# Mutating a nanobody against mitomycin resistance protein

The starting design was a 118-residue nanobody (VHH), modelled against a mitomycin resistance protein from the Terrabacteria group, or possibly one domain of it.

Target: MHDDNLRQLTTIPNVGPAIARRLLRLGITSPAGLRDQDPEDLFVRCSLLAGHPEDPCLLDTLRAAVDVANGEPPRPWWHYSRERKLSRI

Starting nanobody: EVQLQESGGGLVQAGGSLRLSCAASGSLSGVIYRGWYRQAPGKQREVVAVIKDNGKQFYVDSVKGRFTISRDNAKNTVYLQMNSLKPEDTAVYYCNVLRLPDGPSEEWGKGTLVTVSS

This is the structural model for those sequences.
Amino acid sequence: MHDDNLRQLTTIPNVGPAIARRLLRLGITSPAGLRDQDPEDLFVRCSLLAGHPEDPCLLDTLRAAVDVANGEPPRPWWHYSRERKLSRI
Amino acid sequence: EVQLQESGGGLVQAGGSLRLSCAASGSLSGVIYRGWYRQAPGKQREVVAVIKDNGKQFYVDSVKGRFTISRDNAKNTVYLQMNSLKPEDTAVYYCNVLRLPDGPSEEWGKGTLVTVSS
Repeated sequence: MHDDNLRQLTTIPNVGPAIARRLLRLGITSPAGLRDQDPEDLFVRCSLLAGHPEDPCLLDTLRAAVDVANGEPPRPWWHYSRERKLSRI
Repeated sequence: EVQLQESGGGLVQAGGSLRLSCAASGSLSGVIYRGWYRQAPGKQREVVAVIKDNGKQFYVDSVKGRFTISRDNAKNTVYLQMNSLKPEDTAVYYCNVLRLPDGPSEEWGKGTLVTVSS
């Protein structure tokens, strides 16, 4: 069960085993579970589980994963990093 | 910048209740979440609960079902209702604003002490 969920989740571009485990702890067991999720909420929930703020790169990866789950073509993770830095200005 | 004032702490017996308040003044620009944190003696500060500007709430597992975060937008105030208190909830409680992805503001207040006796 967990191994099959990890295998499915790691098919998502930019999602490796470490991020897949975070998604499992949030109750997201498949790529379909990311549809229409708010990546900022996912990031906050990961930080609550960790007991501290997660790395900003995790937010970039979550945004990319949610976009793909919603049917957008995959984009490199650095695209999301750039957008995040621009929105601060 | 934002100024935060915590209040409502005290000494309570296990099983009891307290309500913490966090009044905010100054700029809340860019703040999407507001949150409560706590630090027990000799431990690192941990996040307890956060509330989003749309009212969505998130909790650390150890307080789910016992603590409720809420807000009063008219007073710029966030609350933490703490029920069924346990000795392990003893800590100094802080509130802060959260700007993603940077995390809480670097300016922490003095906090409010909650002591739960057995």

Residues are numbered sequentially along each chain, not by an antibody scheme. All structures and changes in binding came from computation, and none was measured.

At the start, the nanobody's Y33 in CDR1 hydrogen-bonded to target D41 and lay against V44. In CDR2, K52 formed salt bridges with target D38 and D41, K56 also paired with D41, and F58 covered D41, V44, R45 and L48. Framework V47 touched target L48 and G51. In CDR3, L100 and P101 met the surface around target F43, and D102 paired with R88. Each round was compared with the baseline, the best design up to that point.

## Round 1: Y33->W

Binder Y33, in CDR1, rested on target V44 and hydrogen-bonded to both the backbone and side chain of D41. With tryptophan there, the design ranked worse and had no reliable pose. Losing the tyrosine hydroxyl probably removed an anchor that this arrangement needed.

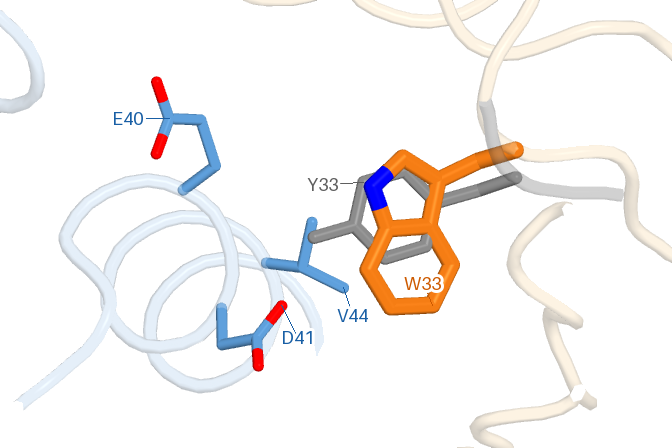
Y33->W beside target E40, D41 and V44, with the old side chain gray, the new one orange and the target's residues blue. In every panel, a dashed line is a polar contact in that particular model; the description keeps to bonds found in a majority of the models.

## Round 2: I32->F

The neighbouring I32 had no consistent contact with the target. Phenylalanine scored far above the baseline and was carried forward.

The pose shifted, and F32 settled against target E40, F43 and V44. Binder K52 gained a salt bridge with E40 and contact with V44, while Y33 lost its hydrogen bonds and packing, and D53 came near the like-charged E40. Covering a hydrophobic patch with an aromatic ring apparently outweighed those costs.

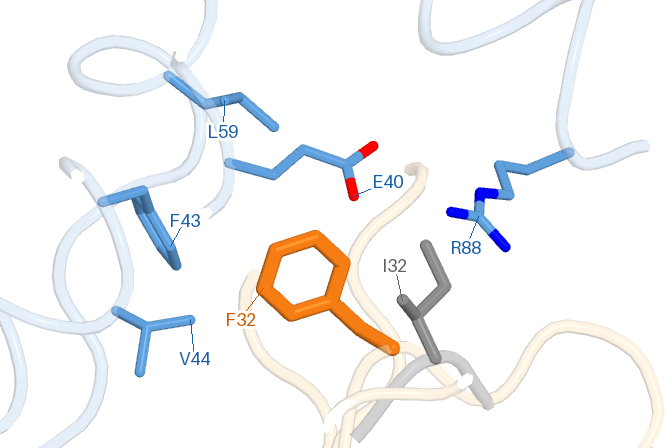
I32->F near target E40, F43 and V44, with the old binder laid onto the new pose.

## Round 3: F32->I and D102->T

Binder F32, seated on target E40, F43 and V44, reverted to isoleucine. D102 in CDR3, which now only grazed target R84 and K85, became threonine. The pair ranked far worse, and the pose became uncertain. Round 2 made the lost ring the likely cause, though the effect of T102 was not separated.

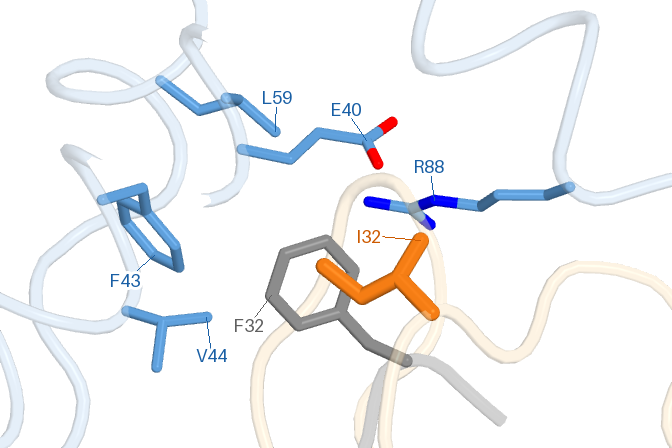
F32->I beside target E40, F43, V44, L59 and R88.

## Round 4: G30->Y

Binder G30, in CDR1, only brushed target R88. The tyrosine variant scored below the baseline, even though Y30 reached target I89. The added contact did not explain the drop; the loop may have accommodated a large ring poorly.

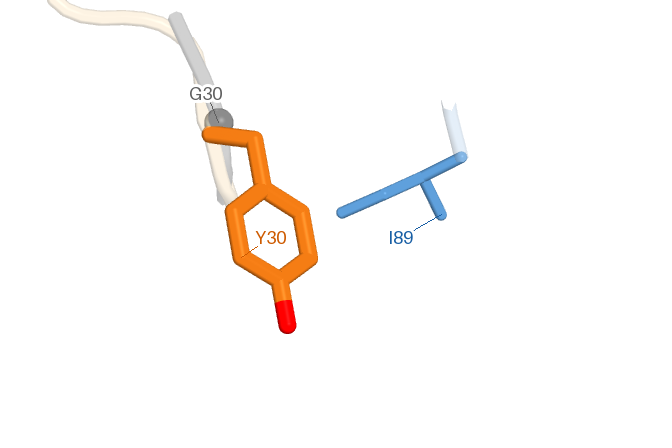
G30->Y near target I89, with the old binder laid onto the new pose.

## Round 5: F32->Y and L100->G

This round added a hydroxyl to binder F32, on the E40, F43 and V44 patch. It also removed the side chain of L100 in CDR3, which touched target F43 while its backbone hydrogen-bonded to R84. The design ranked far worse, with no dependable pose. A buried hydroxyl, lost leucine packing or a looser CDR3 could each have contributed.

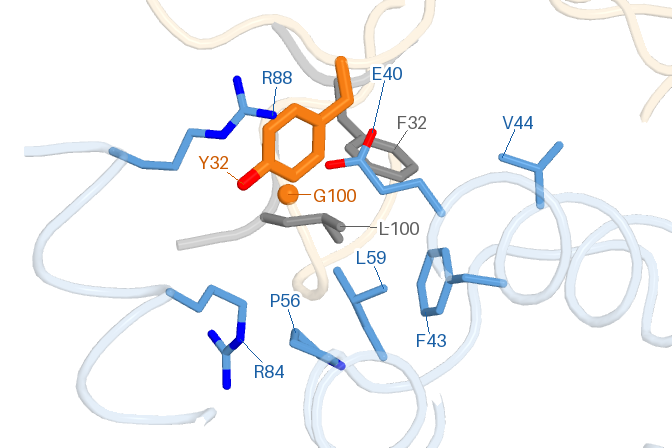
F32->Y and L100->G near target F43, V44 and R84, with the variant laid onto the earlier pose.

## Round 6: P104->V

In CDR3, binder P104 lay against target P56. Valine scored far below the baseline. It lost that contact and only skimmed target P53. The proline ring probably supplied both a close-fitting surface and a constraint on the loop's shape.

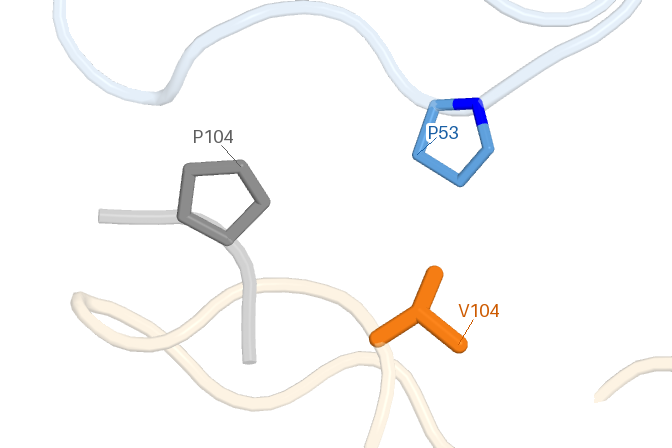
P104->V near target P53, with the old binder laid onto the new pose.

## Round 7: G30->W

Binder G30, at the fringe of target R88, was changed to tryptophan. This ranked far worse and could not be placed with confidence. Together with the tyrosine result, it suggested limited room, with the larger ring costing more.

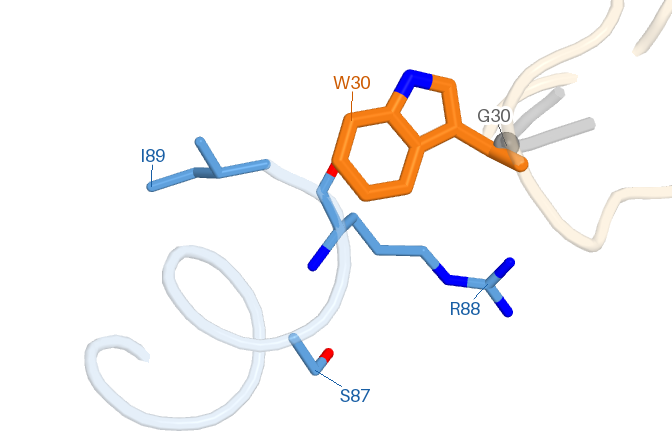
G30->W near target S87, R88 and I89, with the variant laid onto the earlier pose.

## Round 8: L100->I and P101->S

Binder L100 touched target F43, P101 touched R88, and both hydrogen-bonded to R84 through their backbones. The double mutant ranked better and became the baseline.

I100 now leaned on target P56 instead of F43, S101 still touched R88, and both backbone bonds survived. The branched isoleucine may have fitted better, or removing proline may have relaxed the loop. Neither mutation was tested alone.

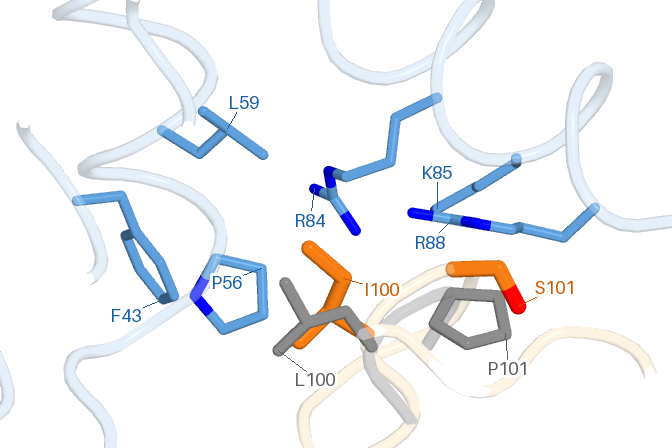
L100->I and P101->S near target F43, P56, R84 and R88.

## Round 9: L98->P

Binder L98, early in CDR3, rested on target P53. With proline, the design scored far below the baseline and its pose was unreliable. Proline has a shorter reach and no backbone NH, so it may have both removed the contact and distorted the strand leading into the loop.

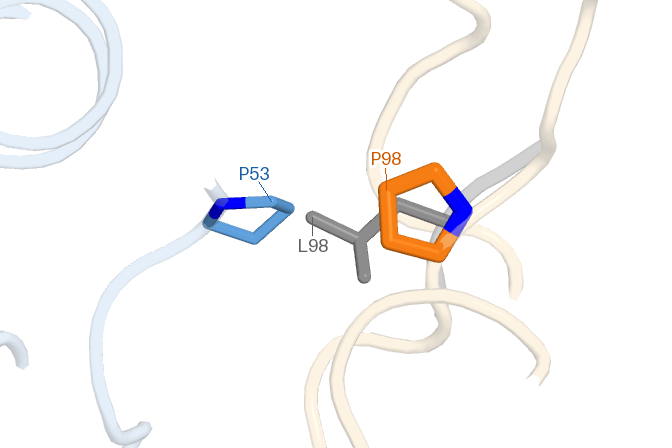
L98->P beside target P53.

## Round 10: Y33->W

The mutation from round 1 was tried on the current baseline, where binder Y33 made only glancing contact with target V44 and P53. It ranked better and was kept.

W33 spread across target V44, S47, L48 and P53, while binder S101 lost its contact with R88. The pose shift in round 2 likely explained the reversal. With no tyrosine hydrogen bonds left to lose, the larger ring could simply cover more of a mostly nonpolar surface.

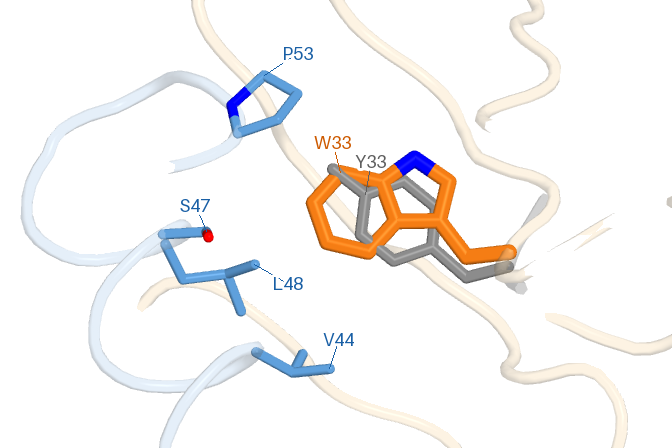
Y33->W beside target V44, S47, L48 and P53.

## Round 11: V31->L and F32->Y

In CDR1, binder V31 grazed target R88, and F32 contacted E40, F43, V44 and R88. Changing them to leucine and tyrosine gave a design that ranked far worse, without a trustworthy pose. Y32 was shared with round 5, which cast suspicion on its hydroxyl, but each time a second mutation could have been responsible.

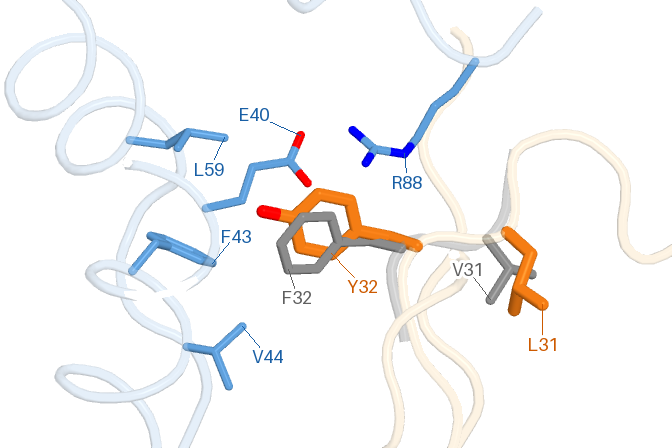
V31->L and F32->Y near target F43, V44 and R88, with the variant laid onto the earlier pose.

## Round 12: K52->N

Binder K52, in CDR2, lay along target E40 and V44 and formed salt bridges with E40 and D41. Asparagine scored far below the baseline.

N52 scarcely reached D41, and a backbone hydrogen bond between binder V47 and target G51 disappeared. Binder D53 also moved away from the like-charged E40, which did not compensate. A short, neutral side chain apparently could not replace lysine's reach and charge at this acidic site.

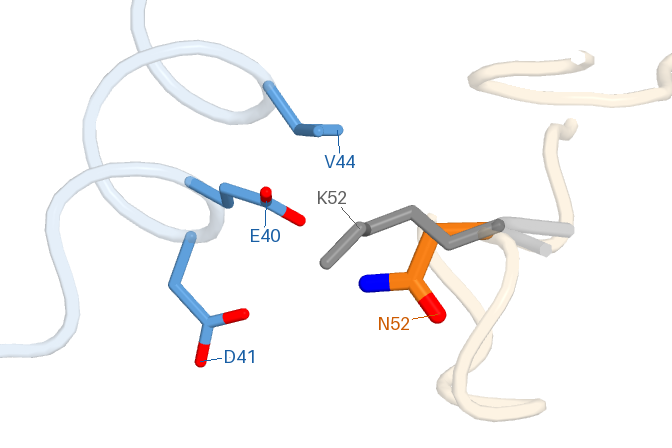
K52->N beside target E40, D41 and V44.

## Round 13: D53->R

Binder D53, in CDR2, paired with target R88 but sat close to the negatively charged E40. Reversing its charge left the ranking about the same, so D53 stayed.

R53 paired with E40 and touched I89, while binder K52 gained a salt bridge with target D38 and lost its packing against E40. Between oppositely charged target residues, the mutation seemed to trade one partner for another.

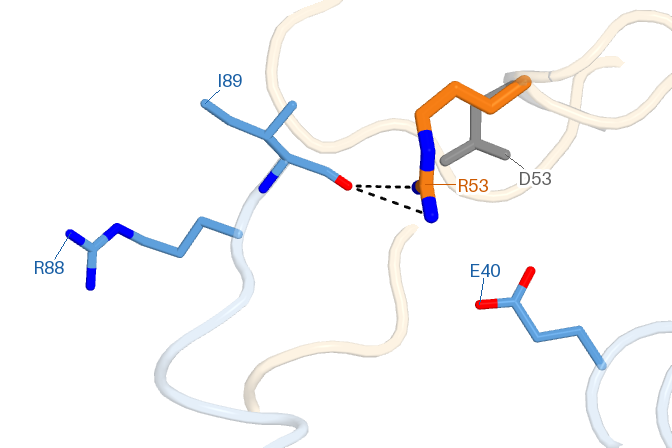
D53->R near target E40, R88 and I89.

## Round 14: F32->Q

Binder F32, against target E40, F43, V44 and R88, was replaced by glutamine alone. The variant ranked far worse, and no convincing pose emerged. A flexible, polar side chain was probably a poor substitute for a flat, nonpolar ring on this patch.

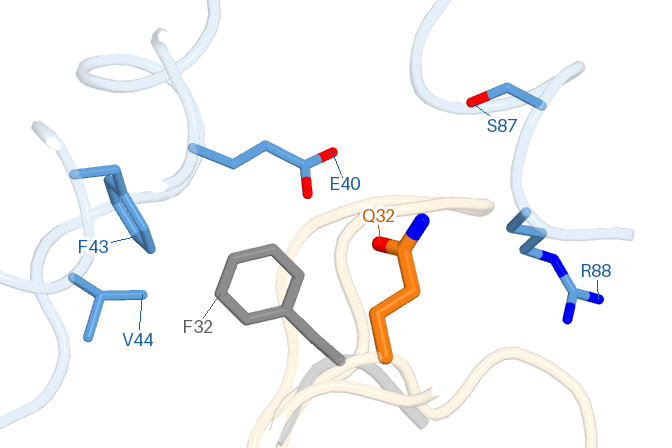
F32->Q beside target E40, F43, V44 and R88.

## Round 15: G103->P

Binder G103, in CDR3, made marginal contact with target P56 and R84. Proline scored about level with the baseline and was not adopted.

P103 had no lasting target contact. Binder D102 gained contact with target K85, while the K52 salt bridge to D41 and the S101 backbone bond to R84 were lost. Those two bonds were apparently dispensable in this variant.

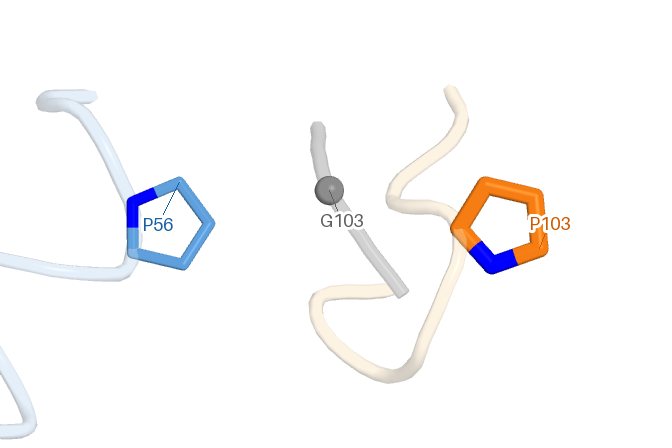
G103->P near target P56.

## Round 16: G103->D

The same glycine, just touching target P56 and R84, was changed to aspartate. The ranking hardly moved, and the baseline stood. D103 found no steady partner, suggesting that side chains here pointed toward solvent.

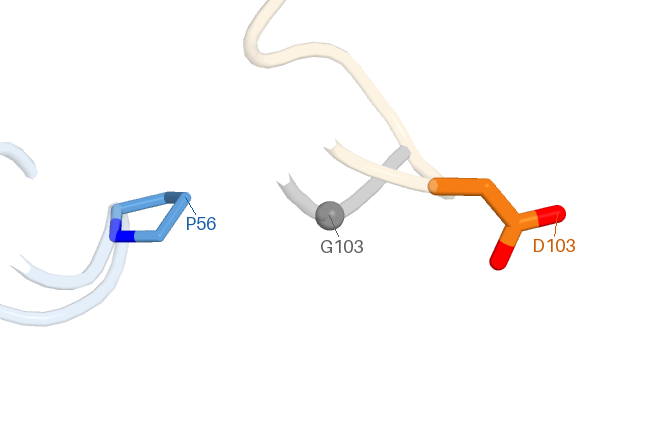
G103->D near target P56.

## Round 17: G30->T

Binder G30, which brushed target R88, became threonine. The design ranked alongside the baseline and was not kept. T30 only grazed R88 and I89. Glycine itself was therefore not required, and bulk was the likelier problem with the aromatic variants.

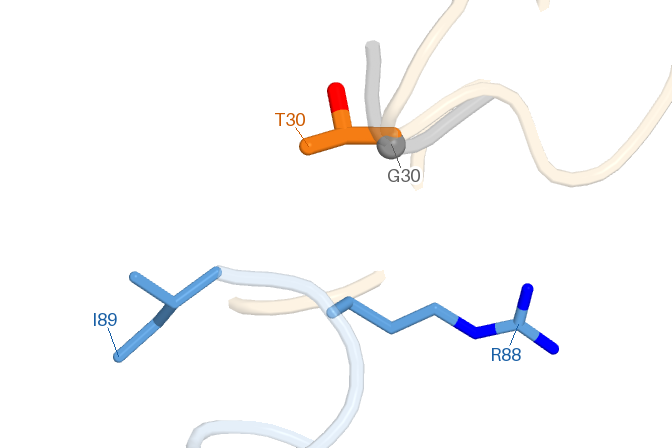
G30->T near target R88 and I89.

## Round 18: V50->M

Binder V50, in CDR2, sat against target L48. Methionine scored far below the baseline and left the pose in doubt. Both residues are hydrophobic, so shape was the probable cause: the longer chain may have crowded a spot that valine already filled.

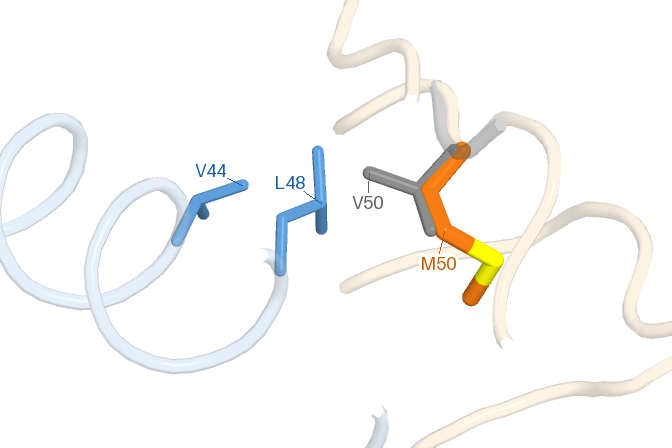
V50->M near target V44 and L48, with the variant laid onto the earlier pose.

## Round 19: S101->W

Binder S101, in CDR3, hydrogen-bonded to target R84 through its backbone. Tryptophan ranked about the same, so serine remained. W101 only skimmed R84, K85 and S87, suggesting room for a large side chain but little for it to grip.

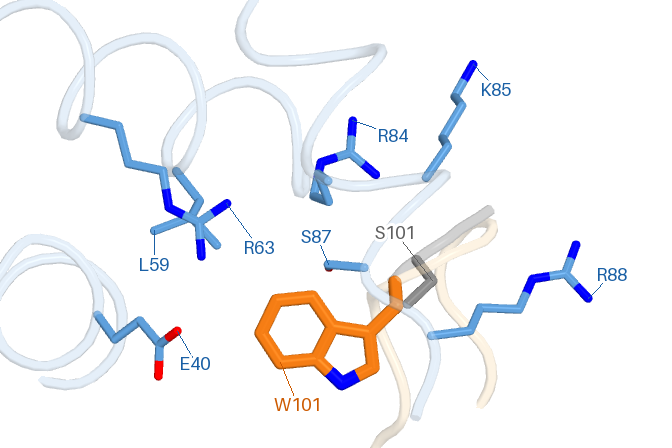
S101->W near target R84, K85 and S87.

## The resulting design

The best design was the baseline set in round 10, carrying I32->F, Y33->W, L100->I and P101->S. It ranked far better than the start, and its interface was predicted with confidence.

Final nanobody: EVQLQESGGGLVQAGGSLRLSCAASGSLSGVFWRGWYRQAPGKQREVVAVIKDNGKQFYVDSVKGRFTISRDNAKNTVYLQMNSLKPEDTAVYYCNVLRISDGPSEEWGKGTLVTVSS

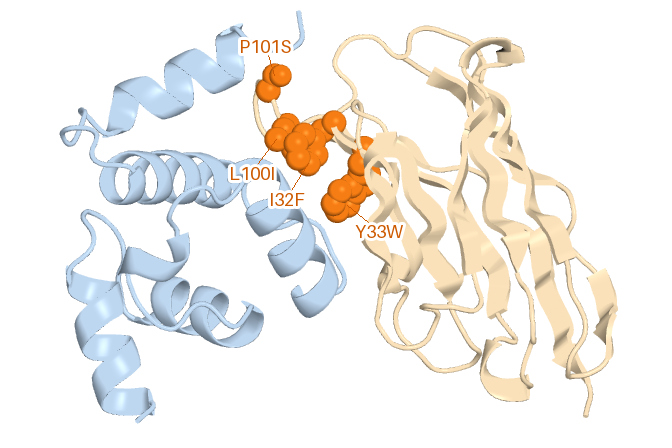
The whole final complex, with the target pale blue, the binder pale orange and the side chains that differ from the start as orange spheres.

## What the target wants from a binder

The predictions favored aromatic cover for the target's hydrophobic helical surface: phenylalanine at binder position 32 over F43 and V44, and tryptophan at 33 across V44, S47, L48 and P53. The tryptophan helped only in the pose adopted after F32 arrived. They also favored a long, positive side chain at 52 beside target E40 and D41, and compact valine at 50 against L48. Binder V47, K56, F58 and V60 contributed contacts but were never varied.

In CDR3, the preferred arrangement placed L98 on target P53, and I100 and P104 on P56, with backbone hydrogen bonds to R84. Binder positions 53, 101 and 103 tolerated very different side chains without gain.

The predictions argued against large rings at binder position 30, losing the ring at 32, a longer side chain at 50, a short neutral one at 52, introducing proline at 98 and removing it at 104. Tyrosine at 32 remained suspect, though it was never tested alone.